Target, a DUF4176 domain-containing protein from the Terrabacteria group: MYKNLLPIGSVVLLKGGKQRVMITGRVLTRAGDPIVYDYAGCRFPQGIGADNTLFFNRDLVDRVFFLGLQDEEELAYEKYLAGIDHVEMKDGRLVPVMINK

Starting nanobody, numbered sequentially along its chain: QVQLVESGGGLVQAGGSLRLSCAASGSISSITAMGWYRQAPGKQRDFLAVITDDGSTNYADSVKGRFTISRDNAKNTAYLQMNSLKVEDTAVYYCAASDVDDMAAHYWGQGTQVTVSS

Modelled complex:
């Protein structure tokens, strides 16, 4: 389910948006909300601020201005994410369910 | 803080139409946009349409030309008119509201089932 996610540090524009966003997290939930999102982000270039974290999925991404760092660690993490079938909420924690091989 | 209540879902024949409604209540002064998403079993929640407080709209390519989002200024209610429905439109439809400039959803409704039969 999580193949080809953009790396953290990528700078994007969302559909209908005027403010660019930097991706700061992947495969996560908002506190108090069981929905699992592809991305969390902050305003670019302002950065992380109080109550300004954005949560969105890949289908809302309109344009990529900058692709984040893809070193060996990032590529290994992308492979890990690609092995996830889905994510469940158990006891307040995200628990990935892996694709059976 | 913000509560969203969807209505108007149901069963419809392929080629038919439905109109969904979403009423917002609570701390609604912070809402900058309202939108619609849908989720089929085993899939992510897909973006469909958004309308901002200035009336600008944006649509997913998959529904452009078939779906129309609108908003009642006085009632804090968004609508999704769905025409030319296909079996692949079968999903739970969720209303969403945004409270930041970037149109990302923050608040969600409970969802309403739409089933399109051939």
């Amino acid at each position: 389910m999580y193949k080809n996610l953009l790396p953290i540090g990528s700078v994007v524009l969302l559909k209908g948006g005027k403010q660019r966003v930097m991706i700061t997290g992947r495969v996560l939930t908002r506190a108090g909300d069981p929905i699992v999102y592809d991305y969390a982000g902050c305003r670019f270039p302002q950065g992380i601020g109080a109550d300004n974290t954005l949560f969105f999925n890949r289908d809302l991404v309109d344009r990529v201005f900058f692709l984040g760092l893809q070193d060996e660690e990032e590529l290994a993490y992308e492979k890990y994410l690609a092995g996830i079938d889905h994510v469940e909420m158990k006891d307040g924690r995200l628990v990935p369910v892996m694709i059976n091989k | 803080q913000v509560q969203l209540v969807e209505s108007g879902g149901g069963l419809v024949q392929a080629g038919g139409s439905l109109r969904l409604s979403c009423a917002a209540s609570g701390s609604i002064s912070s809402i900058t946009a309202m939108g619609w998403y849908r989720q089929a079993p085993g899939k992510q929640r897909d973006f469909l349409a958004v309308i901002t407080d200035d009336g600008s709209t944006n649509y997913a390519d998959s529904v452009k030309g078939r779906f129309t989002i609108s908003r009642d200024n006085a009632k804090n209610t968004a609508y999704l008119q769905m025409n030319s429905l296909k079996v692949e439109d079968t999903a739970v439809y969720y209303c969403a509201a945004s409270d930041v400039d970037d149109m990302a959803a923050h608040y969600w409704g409970q969802g309403t089932q739409v089933t399109v039969s051939s």

The structures and binding effects described here are all model predictions, and experiments might show something different.

## Mutant 1

With the starting nanobody as the template, Asn58 to Leu in CDR2 is combined with Val100 to Asp in CDR3. Computed binding goes down sharply. In the template, Asn58 rests against the target's Lys15, while Val100 only grazes the target's Arg43 and Leu54. The mutant has no reliable placement on the target, so its contacts cannot be read. One mutation removes a polar group beside a lysine and the other adds a charge near a leucine, and either could be responsible.

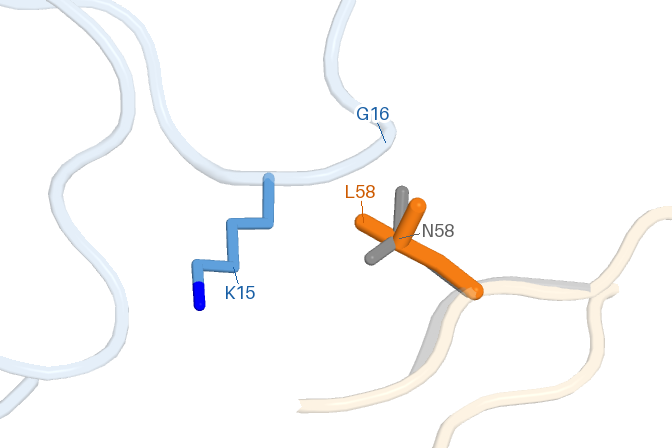
Asn58 to Leu, laid onto the template's pose near Lys15 and Gly16, with the old side chain gray, the new one orange and target residues blue. Here and below, any dashes link polar atoms that lie close in one sampled model; a bond that most other predictions lack is treated as absent in the text.

## Mutant 2

His106 to Asn, in CDR3, ranks far worse than the template. The histidine ring lies against Arg30, in a loop of the target. Asparagine remains polar but offers less surface to an arginine side chain, which may be why the complex is no longer predicted with confidence.

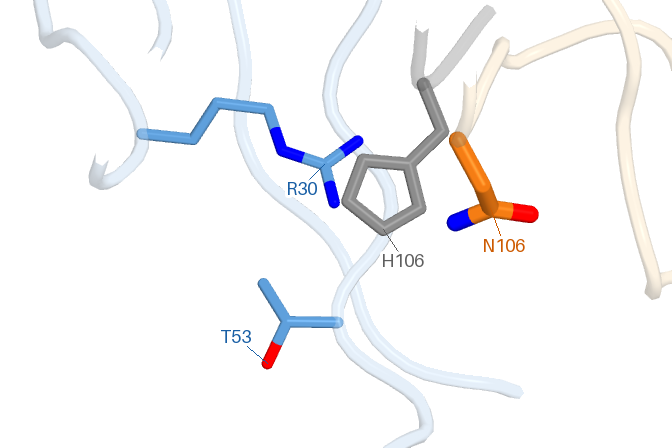
His106 to Asn, with the target's Arg30 and Thr53.

## Mutant 3

His106 to Gln is computed to be unfavorable. Glutamine reaches about as far as histidine and can form similar hydrogen bonds, yet the binding mode becomes uncertain. The loss is smaller than with asparagine, but matching length and polarity does not seem enough to replace the ring at the target's Arg30.

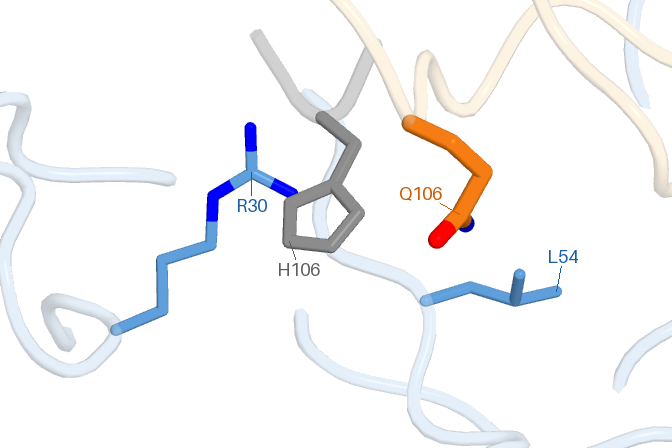
His106 to Gln, with the target's Arg30 and Leu54.

## Mutant 4

With His106 to Leu, the nanobody is expected to be a much weaker binder. Leucine could in principle lie along the carbon chain of the target's Arg30, where the histidine sits, but no dependable pose emerges. In this template, a nonpolar side chain does no better than the amides.

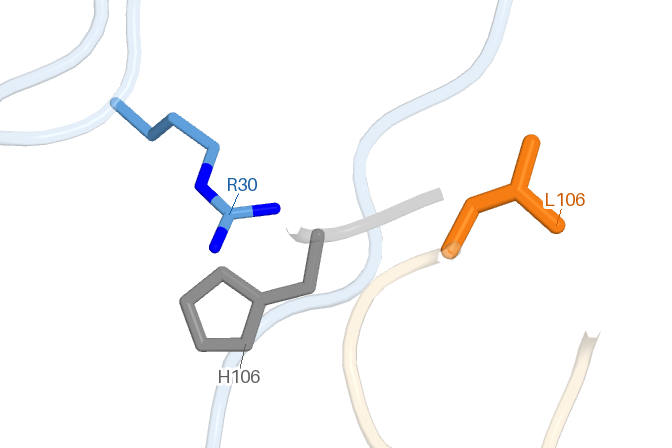
His106 to Leu beside the target's Arg30.

## Mutant 5

Asn58 to Gly in CDR2 comes together with Asp101 to Tyr in CDR3, and the pair ranks far worse. Glycine removes the side chain that meets the target's Lys15. Asp101 has no lasting contact with the target, though trading it for a large neutral ring could alter the loop's shape. The mutant's placement is uncertain, and the two effects cannot be separated.

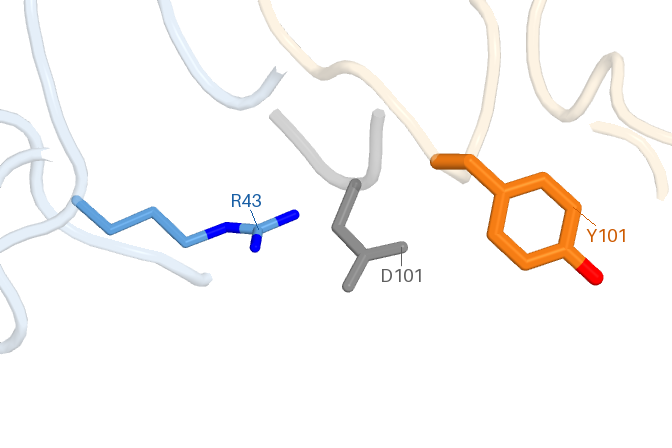
Asp101 to Tyr, laid onto the template's pose near the target's Arg43.

## Mutant 6

For His106 to Glu, computed binding drops steeply. A carboxylate next to the target's Arg30 might be expected to form a salt bridge, but the prediction does not settle on a pose. An opposite charge nearby is apparently insufficient, perhaps because a salt bridge also needs suitable geometry.

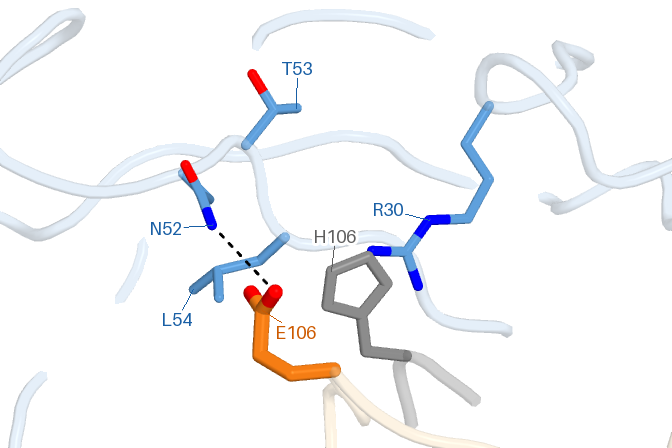
His106 to Glu, with the target's Arg30, Asn52, Thr53 and Leu54.

## Mutant 7

His106 to Ala is computed to be strongly unfavorable. A methyl group has little of the surface that histidine presents to the target's Arg30, and the pose is again unreliable. Small, polar, acidic and nonpolar replacements all lose ground, suggesting that this template depends on the histidine contact.

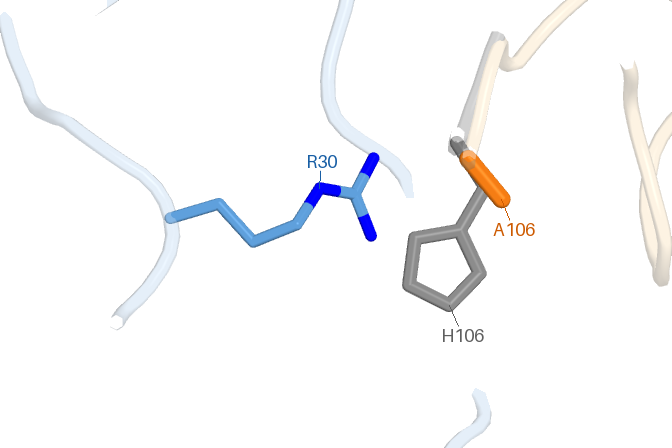
His106 to Ala, laid onto the template's pose beside the target's Arg30.

## Mutant 8

Ala104 to Ser, in CDR3, ranks worse. The alanine methyl sits against Leu54, on a strand of the target. Serine adds a hydroxyl that a leucine cannot hydrogen bond with, so the likely cost is a polar group in a nonpolar spot. The mutant's pose is too uncertain to confirm this.

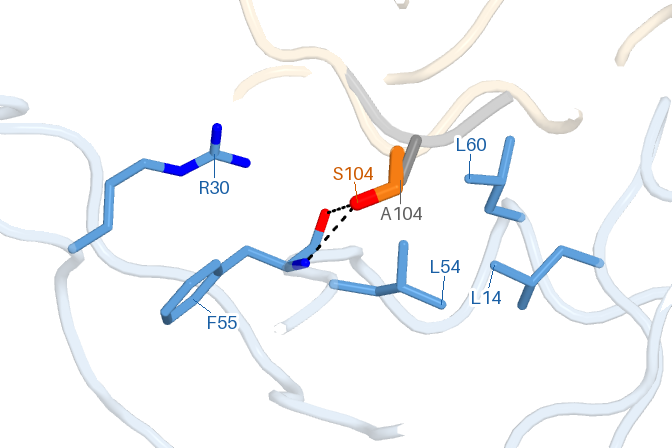
Ala104 to Ser, with the target's Leu14, Arg30, Leu54, Phe55 and Leu60.

## Mutant 9

Asn58 to Asp in CDR2 is paired with Asp101 to Gly in CDR3. The result is expected to be a weaker binder. Aspartate keeps the shape of asparagine and could attract the target's Lys15, while glycine takes a charge out of CDR3 and loosens its backbone. No trustworthy pose shows which matters. Positions 58 and 101 have changed only in pairs up to here, so neither can be blamed individually.

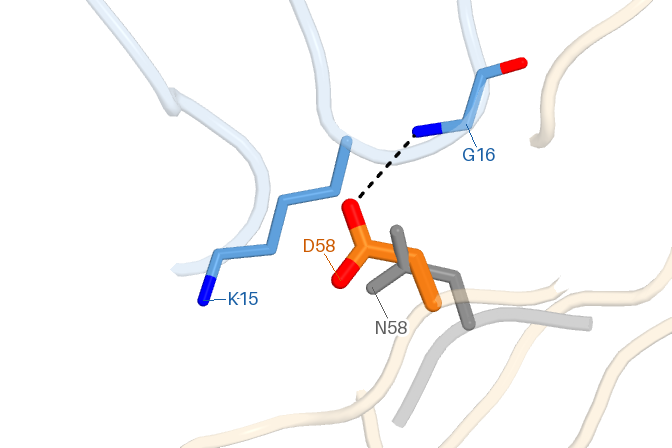
Asn58 to Asp, with the target's Lys15 and Gly16.

## Mutant 10

Ala105 to Ser, in CDR3, leaves computed binding about the same. In the template, the backbone of Ala105 hydrogen bonds to the target's Arg30. The mutant adopts a different pose, in which Ser105 has no consistent partner on the target. The tie therefore says little about how serine suits the original site, and the template is unchanged.

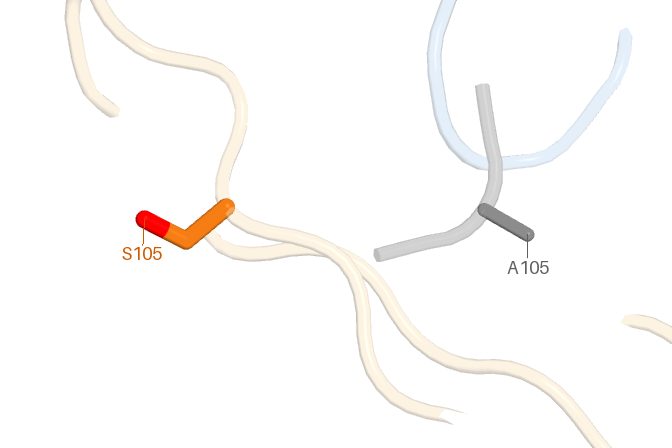
Ala105 to Ser, with the old binder laid onto the new pose and no target residue close enough to draw.

## Mutant 11

Two CDR3 mutations, Asp101 to Leu and Ala105 to Tyr, together send computed binding far down. Position 101, which has no regular target contact, loses its charge. Position 105 gains a bulky ring where the backbone approaches the target's Arg30. Crowding there is plausible, but with two mutations and no reliable pose the cause stays open.

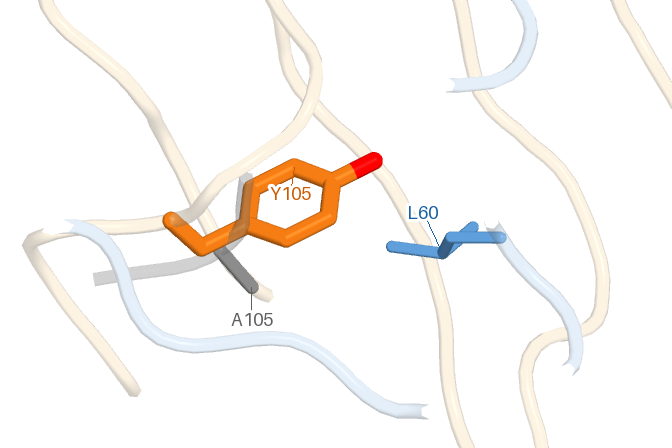
Ala105 to Tyr, with the target's Leu60.

## Mutant 12

Met103 to Gly, in CDR3, is computed to be favorable. The methionine lies against the target's Gly16, whereas the glycine only brushes Lys15, Gly16, Gly17 and Leu60. The gains appear elsewhere: the nanobody's Val50 and Thr52 now meet Gly16, and Asp101 forms a backbone-to-backbone hydrogen bond with the target's Lys18. His106 loses its packing against Arg30.

The methionine may have been holding the target's glycine-rich loop away from the rest of the nanobody, so that removing it allows a closer fit. This mutant becomes the template.

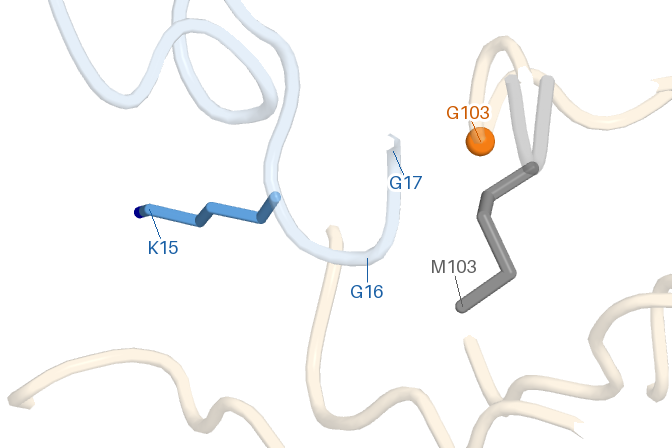
Met103 to Gly, with the target's Lys15, Gly16 and Gly17.

## Mutant 13

His106 to Leu, now made alongside Gly103, ranks better. In this template the histidine makes only a glancing contact with the target's Leu54. With leucine, the backbone at 106 hydrogen bonds to the target's Arg30, and the nanobody's Asp102 gains a salt bridge to Arg43.

The same mutation was strongly unfavorable in mutant 4, and the two templates differ only at position 103. A reasonable reading is that once the histidine no longer lies against Arg30, replacing it costs little and lets the backbone take up a useful position. Leu106 is carried forward.

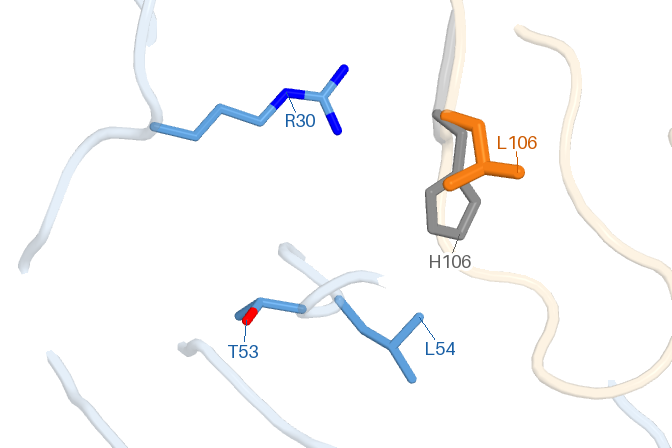
His106 to Leu, with the target's Arg30, Thr53 and Leu54.

## Mutant 14

Asp101 to Asn, in CDR3, is expected to give a much weaker binder. In the template, the backbone of Asp101 hydrogen bonds with the backbone of the target's Lys18 and Gln19. Asparagine could make those same bonds, yet the pose becomes uncertain, so they do not explain the loss. The carboxylate probably matters, either for loop shape or for attraction to the target's nearby Arg43.

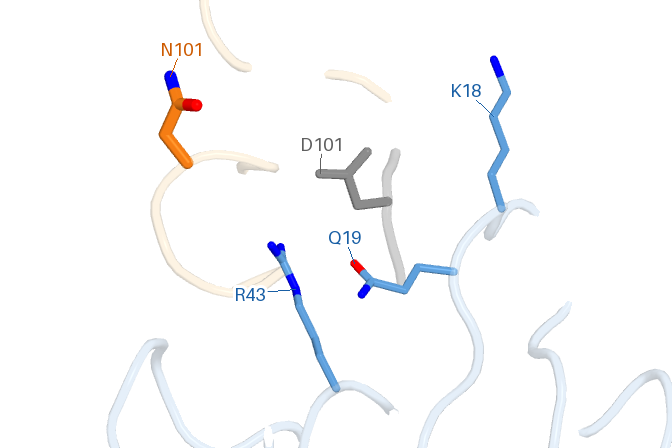
Asp101 to Asn, laid onto the template's pose near the target's Lys18, Gln19 and Arg43.

## Mutant 15

Computed binding falls a long way with Tyr107 to Ser, at the end of CDR3. The tyrosine only skims the target's Arg30, and the serine makes no lasting contact. Distant interactions disappear, however: the nanobody's Gln44 leaves the target's Asn57, Val50 leaves Gly16, and Asp54 loses a salt bridge to Lys18. Such scattered losses suggest that the ring supports the shape of CDR3 and, through it, the seating of the whole nanobody.

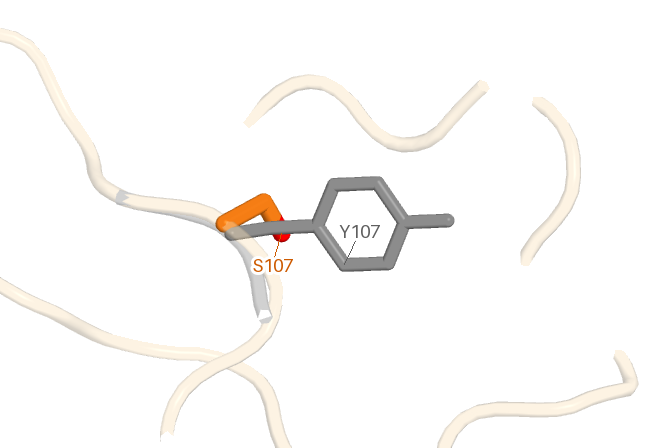
Tyr107 to Ser, with no target residue close enough to draw.

## Mutant 16

Asp99 to Lys, in CDR3, ranks far worse. Asp99 forms a salt bridge with Arg43 on a strand of the target, and lysine puts a positive charge in its place. Turning attraction into repulsion is the likely cause, although the mutant has no dependable pose to inspect.

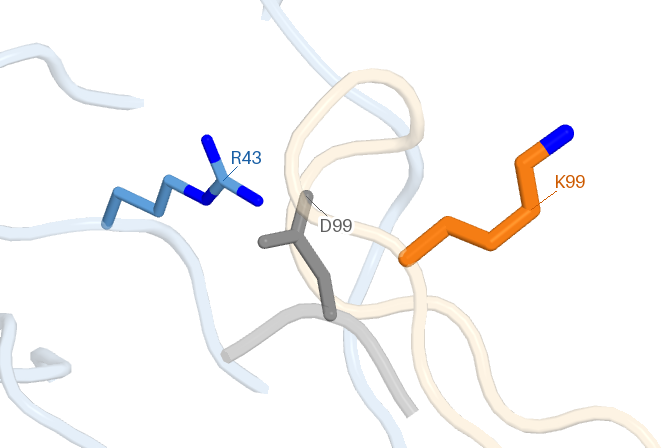
Asp99 to Lys, laid onto the template's pose beside the target's Arg43.

## Mutant 17

With Thr32 to Tyr in CDR1, computed binding goes up. The threonine has no persistent contact with the target. The longer tyrosine lies against the target's Lys18 and hydrogen bonds to the backbone of Gly16, while the nanobody's Val50 gives up its contact with Gly16. Tyrosine seems well suited to this loop, offering a flat face to the lysine's carbon chain and a hydroxyl to exposed backbone. Tyr32 joins the template.

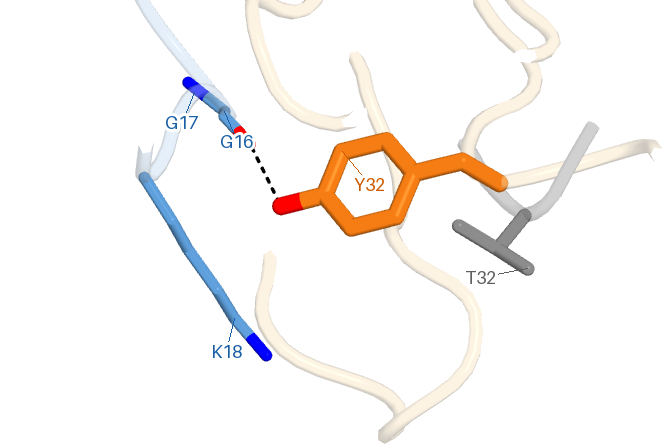
Thr32 to Tyr, with the target's Gly16, Gly17 and Lys18.

## Mutant 18

Thr52 to Ser in CDR2 and Ala105 to Val in CDR3 are made together, and the combination is computed to be favorable. Thr52 sits against the target's Gly16, while the smaller serine only lightly meets Gly16 and Lys18. Val105 keeps the backbone hydrogen bond that alanine makes to the target's Arg30.

The surrounding contacts rearrange. The salt bridge to the target's Lys18 passes from the nanobody's Asp54 to Asp53. At Arg43, Asp101 loses a salt bridge and Asp99 makes one, a pairing also seen in an earlier template. The nanobody's Trp108 gains contact with the target's Asp33, and Tyr32 loses its hydrogen bond to Gly16. The benefit may come from this overall adjustment and cannot be assigned to either mutation. Both are carried forward.

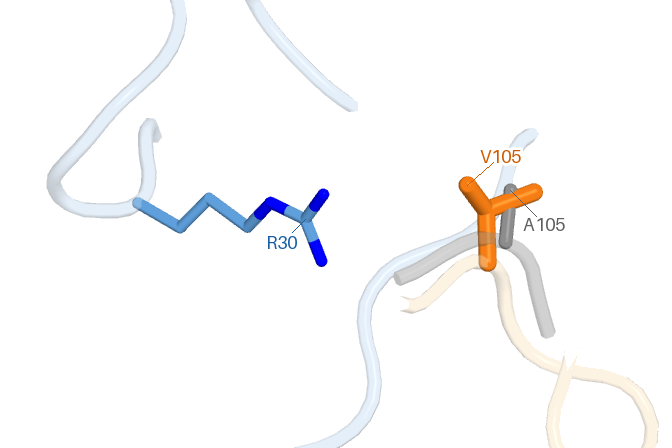
Ala105 to Val beside the target's Arg30.

## Mutant 19

Val100 to Ile with Gly103 to Asp, both in CDR3, is expected to make a far weaker binder. In the template, Val100 lightly touches the target's Gly16, Gly17 and Lys18, and Gly103 is close to Leu14 through Gly17 as well as Leu60. Both mutations add bulk beside this loop, and aspartate also brings a charge near two leucines. Crowding would agree with the gain from removing Met103, but the pose is unreliable and neither mutation is tested alone.

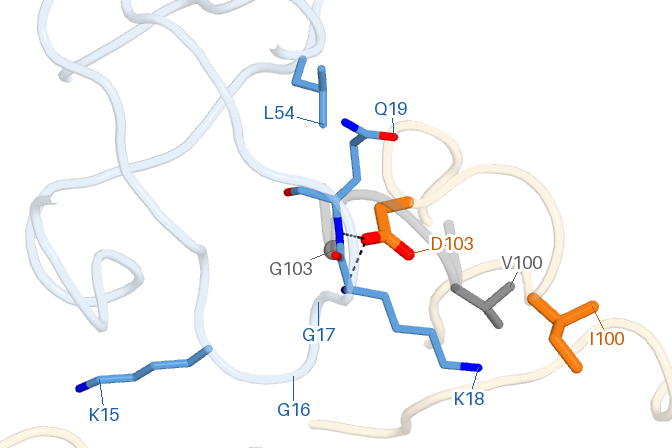
Gly103 to Asp and Val100 to Ile, with the target's Lys15, Gly16, Gly17, Lys18, Gln19 and Leu54.

## The final design

The best design is mutant 18, which carries Thr32 to Tyr, Thr52 to Ser, Met103 to Gly, Ala105 to Val and His106 to Leu. It ranks far better than the starting nanobody, and its interface is predicted with confidence.

Final sequence: QVQLVESGGGLVQAGGSLRLSCAASGSISSIYAMGWYRQAPGKQRDFLAVISDDGSTNYADSVKGRFTISRDNAKNTAYLQMNSLKVEDTAVYYCAASDVDDGAVLYWGQGTQVTVSS

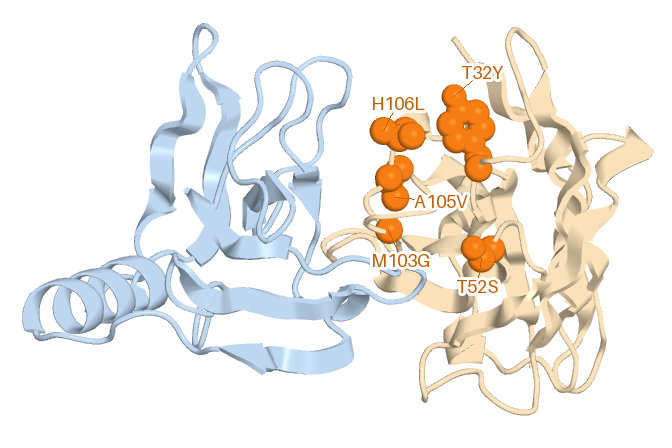
The whole final complex, with the target pale blue, the nanobody pale orange and the side chains that differ from the start as orange spheres.

## What the predictions favor for this target

The predictions favor an acidic CDR3 that fits closely against the target. The nanobody's Asp99 and Asp102 form salt bridges with the target's Arg43, Asp101 bonds to the backbone of Lys18 and Gln19, and Asp53 in CDR2 pairs with Lys18. Near the target's glycine-rich loop, glycine is preferred at nanobody position 103 and tyrosine at 32. The small, nonpolar Ala104 suits the target's Leu54. Val105 and Leu106 engage the target's Arg30 through their backbones, with leucine favored only once Gly103 is present.

The framework supplies much of the remaining interface. Its Gln44 hydrogen bonds to the target's Asp38, and Arg45 lies against Ile35. Phe47 covers the target's Lys15 and Leu60 and makes a backbone hydrogen bond to Asp59, while Trp108 contacts Asp33 and Ile35 and hydrogen bonds to Tyr37. None of these framework positions is varied, nor is Asp46, which sits near the like charge of the target's Asp59. In CDR2, Asn58 stays against the target's Lys15, though its own contribution is never isolated.

The changes to avoid, by these predictions, are a positive charge at nanobody position 99, loss of the carboxylate at 101, a hydroxyl at 104, and probably added bulk at 103. Tyr107 is also best kept, despite making so little contact with the target itself.